# Shaping a minibinder against CheW

The target is CheW, a coupling protein of bacterial chemotaxis, here from a gammaproteobacterium.

Target sequence: MTERVTEIYSLLVPLVDARLIIPRGCVAEVIGFQAPSEMTGAPPWYIGTVPWNGKAVPLVSFEGACGQMIPPASGRSRIVILHCLGTRIEGGNFAIVSQGFPQLVRVSSDVLRPDNSRVFEERAPVICQVRMVNETPLVPDLERLEEMIADETTITG

The starting design is a 65-residue minibinder: EPFYERFFKDGEFDQEAFENADLTVEELEELLDYVQDFGFDYYDKNYPVAIARIWARFFRKMKKQ

Modelled complex:
Amino acid sequence: MTERVTEIYSLLVPLVDARLIIPRGCVAEVIGFQAPSEMTGAPPWYIGTVPWNGKAVPLVSFEGACGQMIPPASGRSRIVILHCLGTRIEGGNFAIVSQGFPQLVRVSSDVLRPDNSRVFEERAPVICQVRMVNETPLVPDLERLEEMIADETTITG
Amino acid sequence: EPFYERFFKDGEFDQEAFENADLTVEELEELLDYVQDFGFDYYDKNYPVAIARIWARFFRKMKKQ
């Protein structure tokens, strides 16, 4: 144990004013931004759906899901396709908008520390903020985000 | 045999066994390492679910330290 440093393969996903850190294994694919098909009656953070791998995948703004302003799409925007953890979303995937291409990083537990400088709403899909060497990314609550999406859509099989 | 194997049954992540185990931050880290090293051939829902669940508990537990 003490002779070995575990490295966790992760992606740093750029947002407007933050970065998310997500395990590499949770990301199915990163694709270029394309205008989603809008959903009638959905809250603004639930942007719509995008076609991927033969299915319509829900696309959301993580910032909007946190109650923050939803950034406009730009030439640097990307779509990060994630694997669902539960079964309430048909097809097993949902997606978030990023503001740039995610960066692969290897995270060692001996350099991670909690960062309590930000307070998040209880309902926000954030587990915590952490401090790395040069970064203070947010650890998203992907299960919570998936549930928020599912609550806005009916899963039909 | 490694203790990690009790959390996988018939190639699927055993959510109930994982939820009922009281794992330390160090044990969660070792379990993450195991899943990354031996789960990479799983490109179905079992691998992402295992990674995400262990990852989430690791950070929630580390946050309390």

The site spans target strands around I8, I21 and C128, loops bearing L85 and L112, and helical residues such as C26 and E143. The binder presents its third and fourth helices to this surface.

All structures here are computed, and so is every verdict on whether binding rises, falls or holds. Each mutant is built on the best design so far, called the template. Mutations are always in the binder, and the residues they contact belong to the target.

## 1. P48L and V49W

In the binder's fourth helix, P48 rests on target H83 and V49 on L85. Is this mutant a predicted improvement or a regression? Neither; it performs on par. L48 shifts to G25, while W49 keeps L85 and hydrogen-bonds to the C84 backbone. The extra bulk seems merely tolerated.

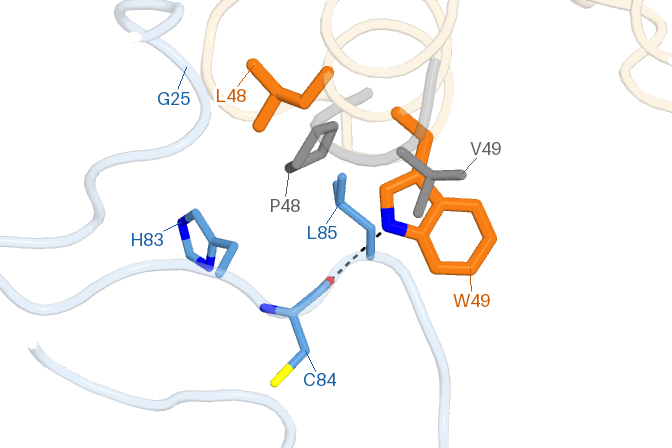
P48L and V49W by target G25, H83, C84 and L85, with old side chains gray, new ones orange and target residues blue. Dashes in these pictures mark polar contacts in a single prediction; a bond that most other predictions lack is treated as absent in the text.

## 2. P48A and R53Y

P48 touches H83, and binder R53 forms a salt bridge with E143. Is this pair harmful or helpful in the model? Neither, apparently. A48 keeps H83, and Y53 lies against L85 and E143, perhaps replacing charge attraction with packing.

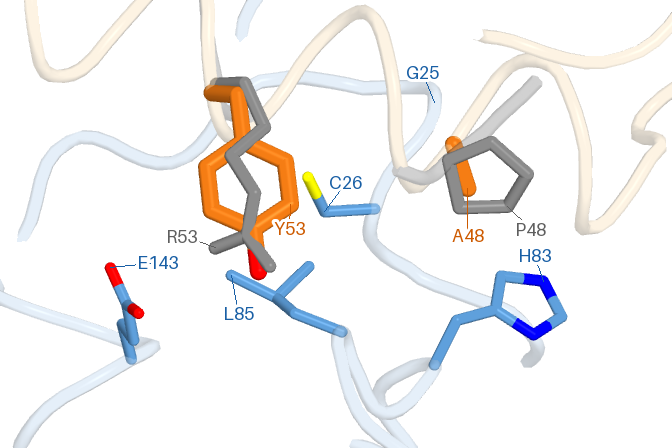
P48A and R53Y near target H83, L85 and E143.

## 3. A56K and F59K

Binder A56 grazes I127, while F59 nestles among L112, C128, V130 and V139. Do lysines enhance predicted binding? No, they reduce it sharply, and no reliable pose emerges. Burying a charge in that hydrophobic pocket is probably costly, though A56K may share the blame.

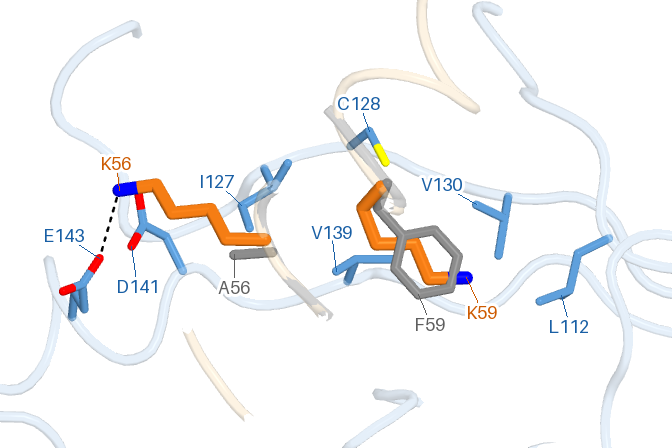
F59K and A56K with target L112, I127, C128, V130 and V139.

## 4. P48G and A52G

P48 sits on H83, and binder A52 on L85. Would you expect this mutant to bind better or worse? Better; predicted binding improves, and it becomes the template. The glycines only brush G25, C26 and L85, but binder W55 gains L112, M62 gains P114, and R60 pairs with E143. Smaller residues may let the helix settle closer.

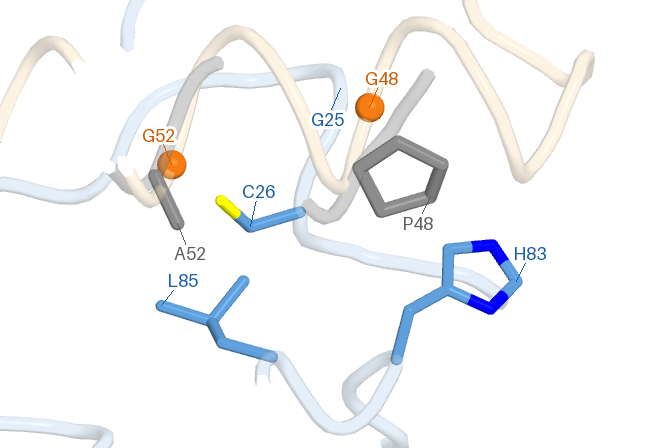
P48G and A52G facing target G25, C26, H83 and L85.

## 5. E30Q and K45Y

Binder E30 has no lasting contact, and K45 leans on H83. Does the model see an improvement or a regression? Neither. Both new residues lack steady partners, suggesting that the H83 contact is dispensable.

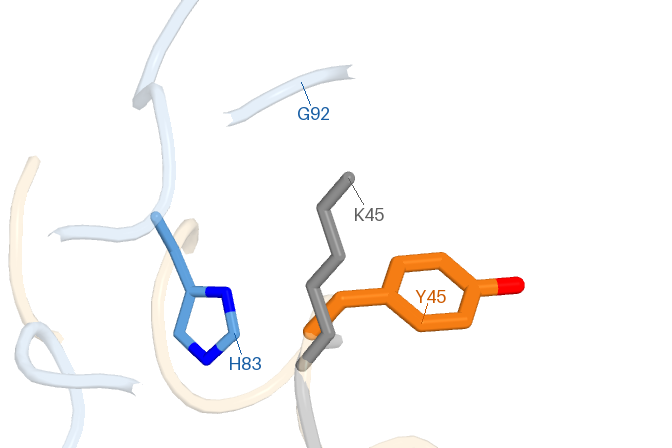
K45Y beside target H83 and G92.

## 6. D44T and G48P

D44, in a binder loop, makes no steady contact, and G48 skims G25 and C26. Are these mutations harmful or helpful? Neither, by prediction. T44 stays free and the restored proline regains H83. This hints that A52G supplied the earlier gain.

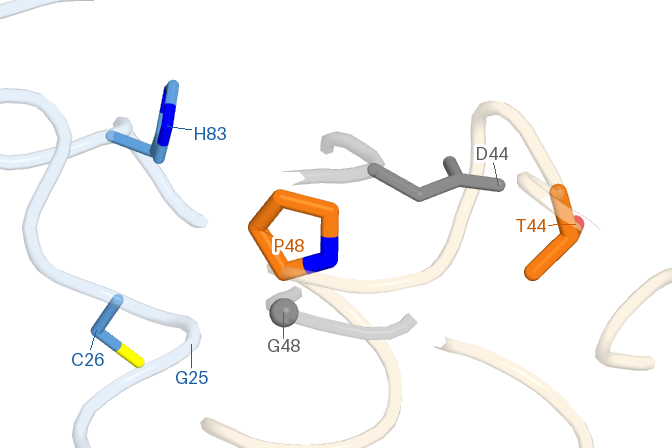
G48P and D44T with target G25, C26 and H83.

## 7. Q36N and V49I

Q36, in the binder's third helix, touches I8 and hydrogen-bonds to the E7 and Y9 backbone; V49 meets L85. Does this mutant enhance binding? No, computed binding is essentially unaltered. The shorter N36 loses Y9 but keeps E7 and I8, and I49 still meets L85, which apparently suffices.

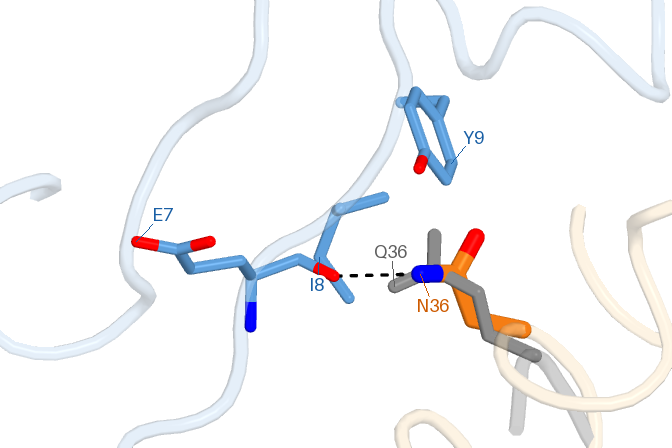
Q36N along target E7, I8 and Y9.

## 8. R60Q and K63G

Binder R60 lies on I127 and pairs with D141 and E143. K63 touches P114 and I127, hydrogen-bonding to the latter's backbone. Should this mutant bind better or worse? Worse; predicted binding drops. Q60 retains only I127, and G63 hardly reaches N116. The lost salt bridges are a plausible cause, although removing the lysine could also matter.

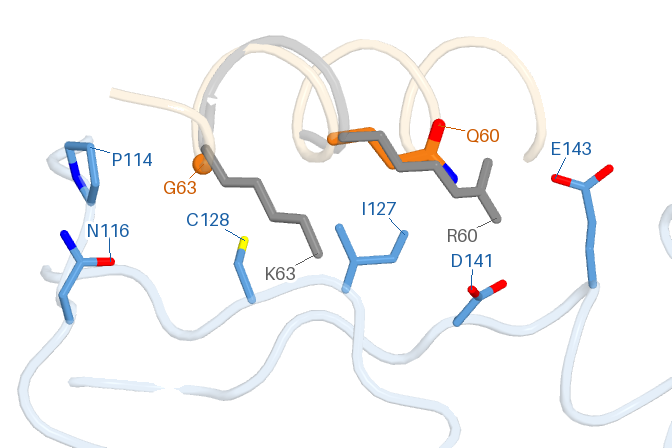
R60Q and K63G near target P114, I127, D141 and E143.

## 9. N46S and R53K

Binder N46 has no regular partner. R53 rests on L85, hydrogen-bonds to its backbone and pairs with E143. Is this an improvement or a regression? A predicted improvement, and the new template. S46 remains free, K53 keeps the packing and salt bridge without the hydrogen bond, and binder I51 gains G25. These contacts do not clearly explain the gain or credit either mutation.

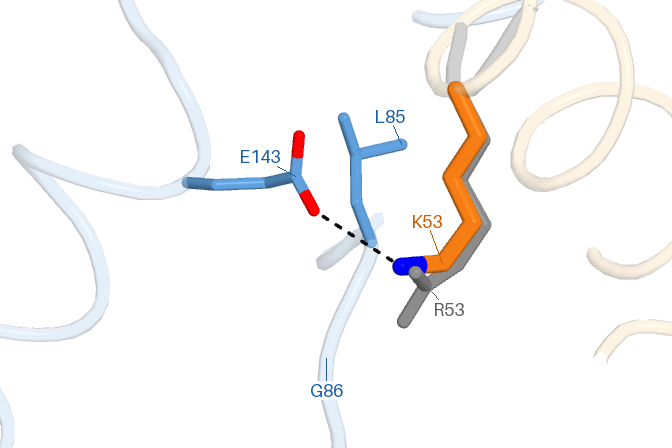
R53K beside target L85, G86 and E143.

## 10. E29L and R57K

Binder E29 hydrogen-bonds to S109, while R57 holds no steady contact. Is the pair harmful or helpful? Harmful, the prediction suggests. K57 finds no partner either, and L29 touches S108 and S109 but cannot accept a hydrogen bond, a likely source of the loss.

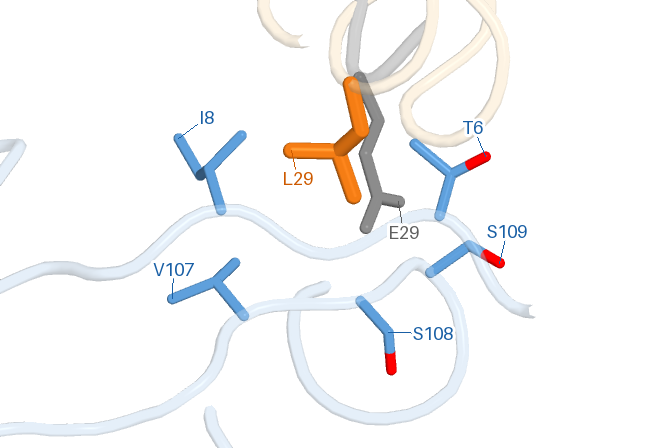
E29L near target S108 and S109, with the old binder overlaid on the new pose.

## 11. I51Y and K63Q

Binder I51 covers P23 and G25, and K63 holds P114 and I127. Does this mutant enhance predicted binding? No, it reduces it. Y51 adds a hydrogen bond to the Y9 backbone, but Q63 trades its partners for C128, and binder W55 loses L112. Either mutation might unsettle the helix.

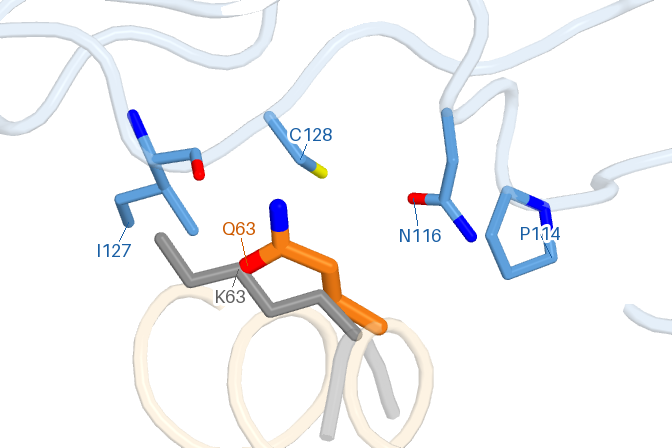
K63Q among target P114, N116, I127 and C128.

## 12. A56L and K63I

A56 lightly touches I127 and E143, and K63 again holds P114 and I127. Is this mutant expected to bind better or worse? About the same. L56 reaches L85, I127, L142 and E143, while I63 meets P114 and C128. Added packing may offset the lost hydrogen bond to I127.

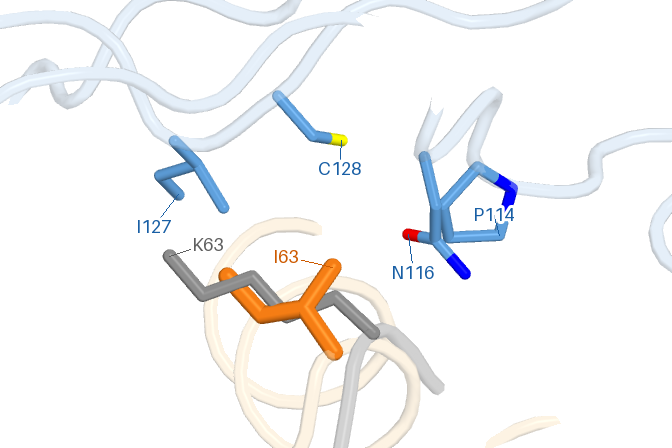
K63I among target P114, N116, I127 and C128.

## 13. I51M and F59Y

I51 lies over P23 and G25, and F59 fills its hydrophobic pocket. Is the modelled result an improvement or a regression? Neither; it is on par. M51 touches I8 and P23. Y59 stays against C128, V130 and V139 and hydrogen-bonds to the L112 backbone, so the pocket seems to accept either ring.

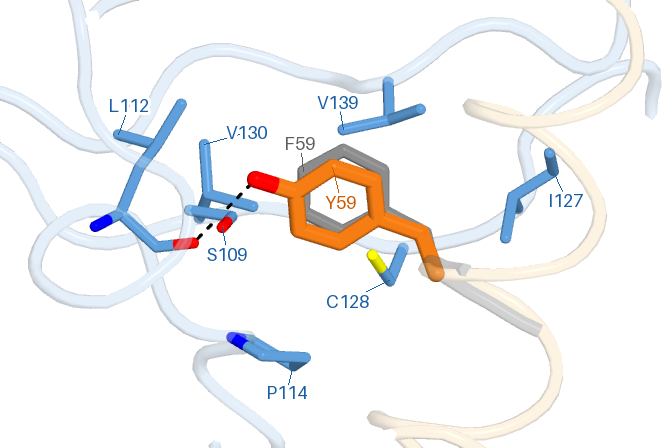
F59Y with target L112, C128, V130 and V139.

## 14. D33H and F58L

Binder D33 rests on T6, and F58 just grazes L112. Are these mutations harmful or helpful? Neither, as computed. H33 keeps T6 and L58 makes no steady contact, so both positions look peripheral.

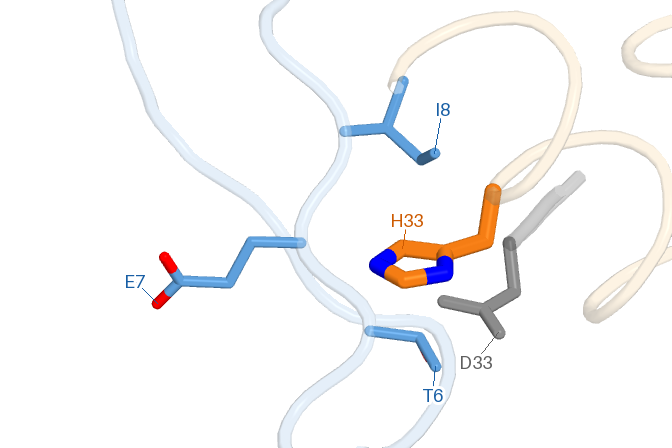
D33H beside target T6, E7 and I8.

## 15. E29K and G52L

E29 hydrogen-bonds to S109, and G52 sits lightly over C26 and L85. Does this mutant enhance binding? No, predicted binding falls steeply. K29 exchanges its hydrogen bond for a salt bridge with D110, and L52 presses on P23, C26, L85 and L142. Binder I51 and K63 lose contacts, suggesting that leucine wedges the helix away, though E29K may contribute.

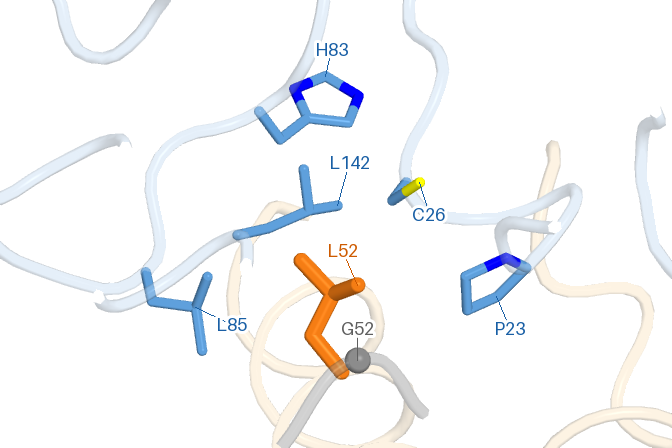
G52L against target P23, C26, L85 and L142.

## 16. V49W and I51V

V49 now only skims C84 and L85, while I51 covers P23 and G25. Would you expect better or worse binding? Worse, according to the model. W49 leans on L85, and V51 keeps only P23. Since V49W was tolerated earlier, the shorter valine is the likelier cause, although the template has since changed.

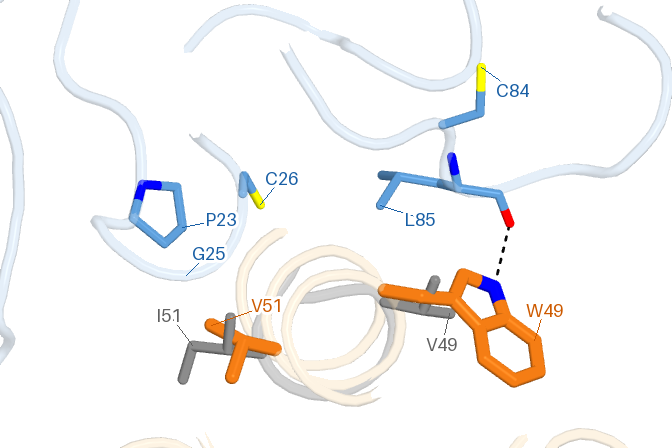
I51V and V49W near target P23, G25, C84 and L85.

## 17. E29Q and L32M

E29 bonds to S109, and binder L32 rests on I8. Is this a predicted improvement or a regression? Neither. M32 only brushes I8 and S109, while Q29 preserves the hydrogen bond, implying that this bond matters more than the negative charge.

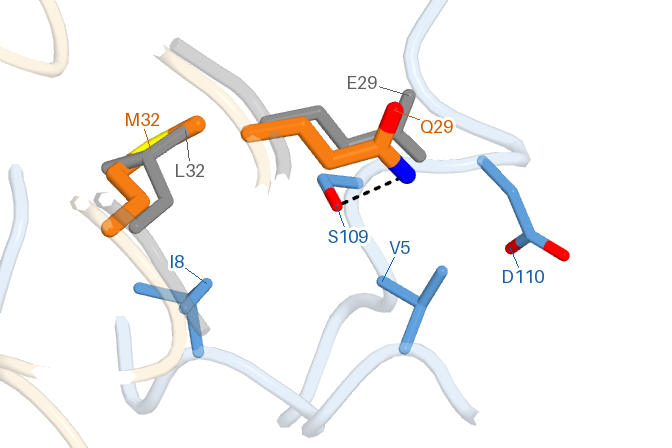
E29Q and L32M with target I8, S109 and D110.

## 18. Q36M and V49E

Q36 touches I8, and V49 skims C84 and L85. Is this pair harmful or helpful? Harmful, by prediction. The new residues keep the same partners, so contacts do not explain it. Losing the glutamine's polar tip or placing a charge near L85 could be unfavorable.

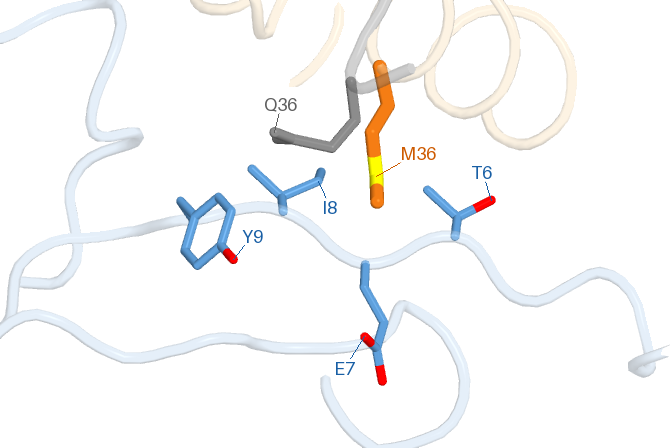
Q36M along target T6, E7, I8 and Y9.

## What CheW wants from a binder

The best design is mutant 9, which carries N46S, P48G, A52G and R53K. It is predicted to bind far better than the start, with a confidently modelled interface.

Final sequence: EPFYERFFKDGEFDQEAFENADLTVEELEELLDYVQDFGFDYYDKSYGVAIGKIWARFFRKMKKQ

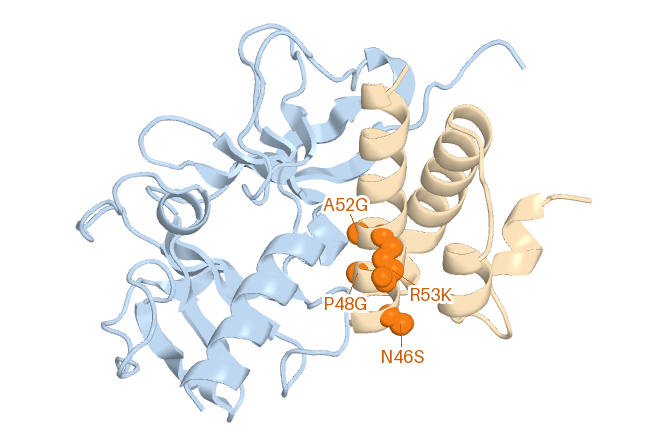
The final complex, with the target pale blue, the binder pale orange and side chains that differ from the start as orange spheres.

The predictions favor an aromatic core on the binder's fourth helix. W55, never mutated here, spans target I8, I21, P23, L112 and V139, while phenylalanine or tyrosine at 59 fills the pocket by C128 and V130. They also favor glycine at 52, and isoleucine or methionine at 51 over target P23.

Around that core, the favored designs place binder R60 by the acidic D141 and E143, lysine at 53 by E143, and glutamate or glutamine at 29 to hydrogen-bond with S109. Binder K63 anchors to I127, though isoleucine serves alongside A56L. Positions 33, 48 and 58 appear forgiving.

The predictions discourage lysines at 56 and 59, bulk at 52, shortening 51, and giving up the hydrogen bond at 29 or the salt bridges at 60. Because the mutations came in pairs, each single-position lesson remains an inference.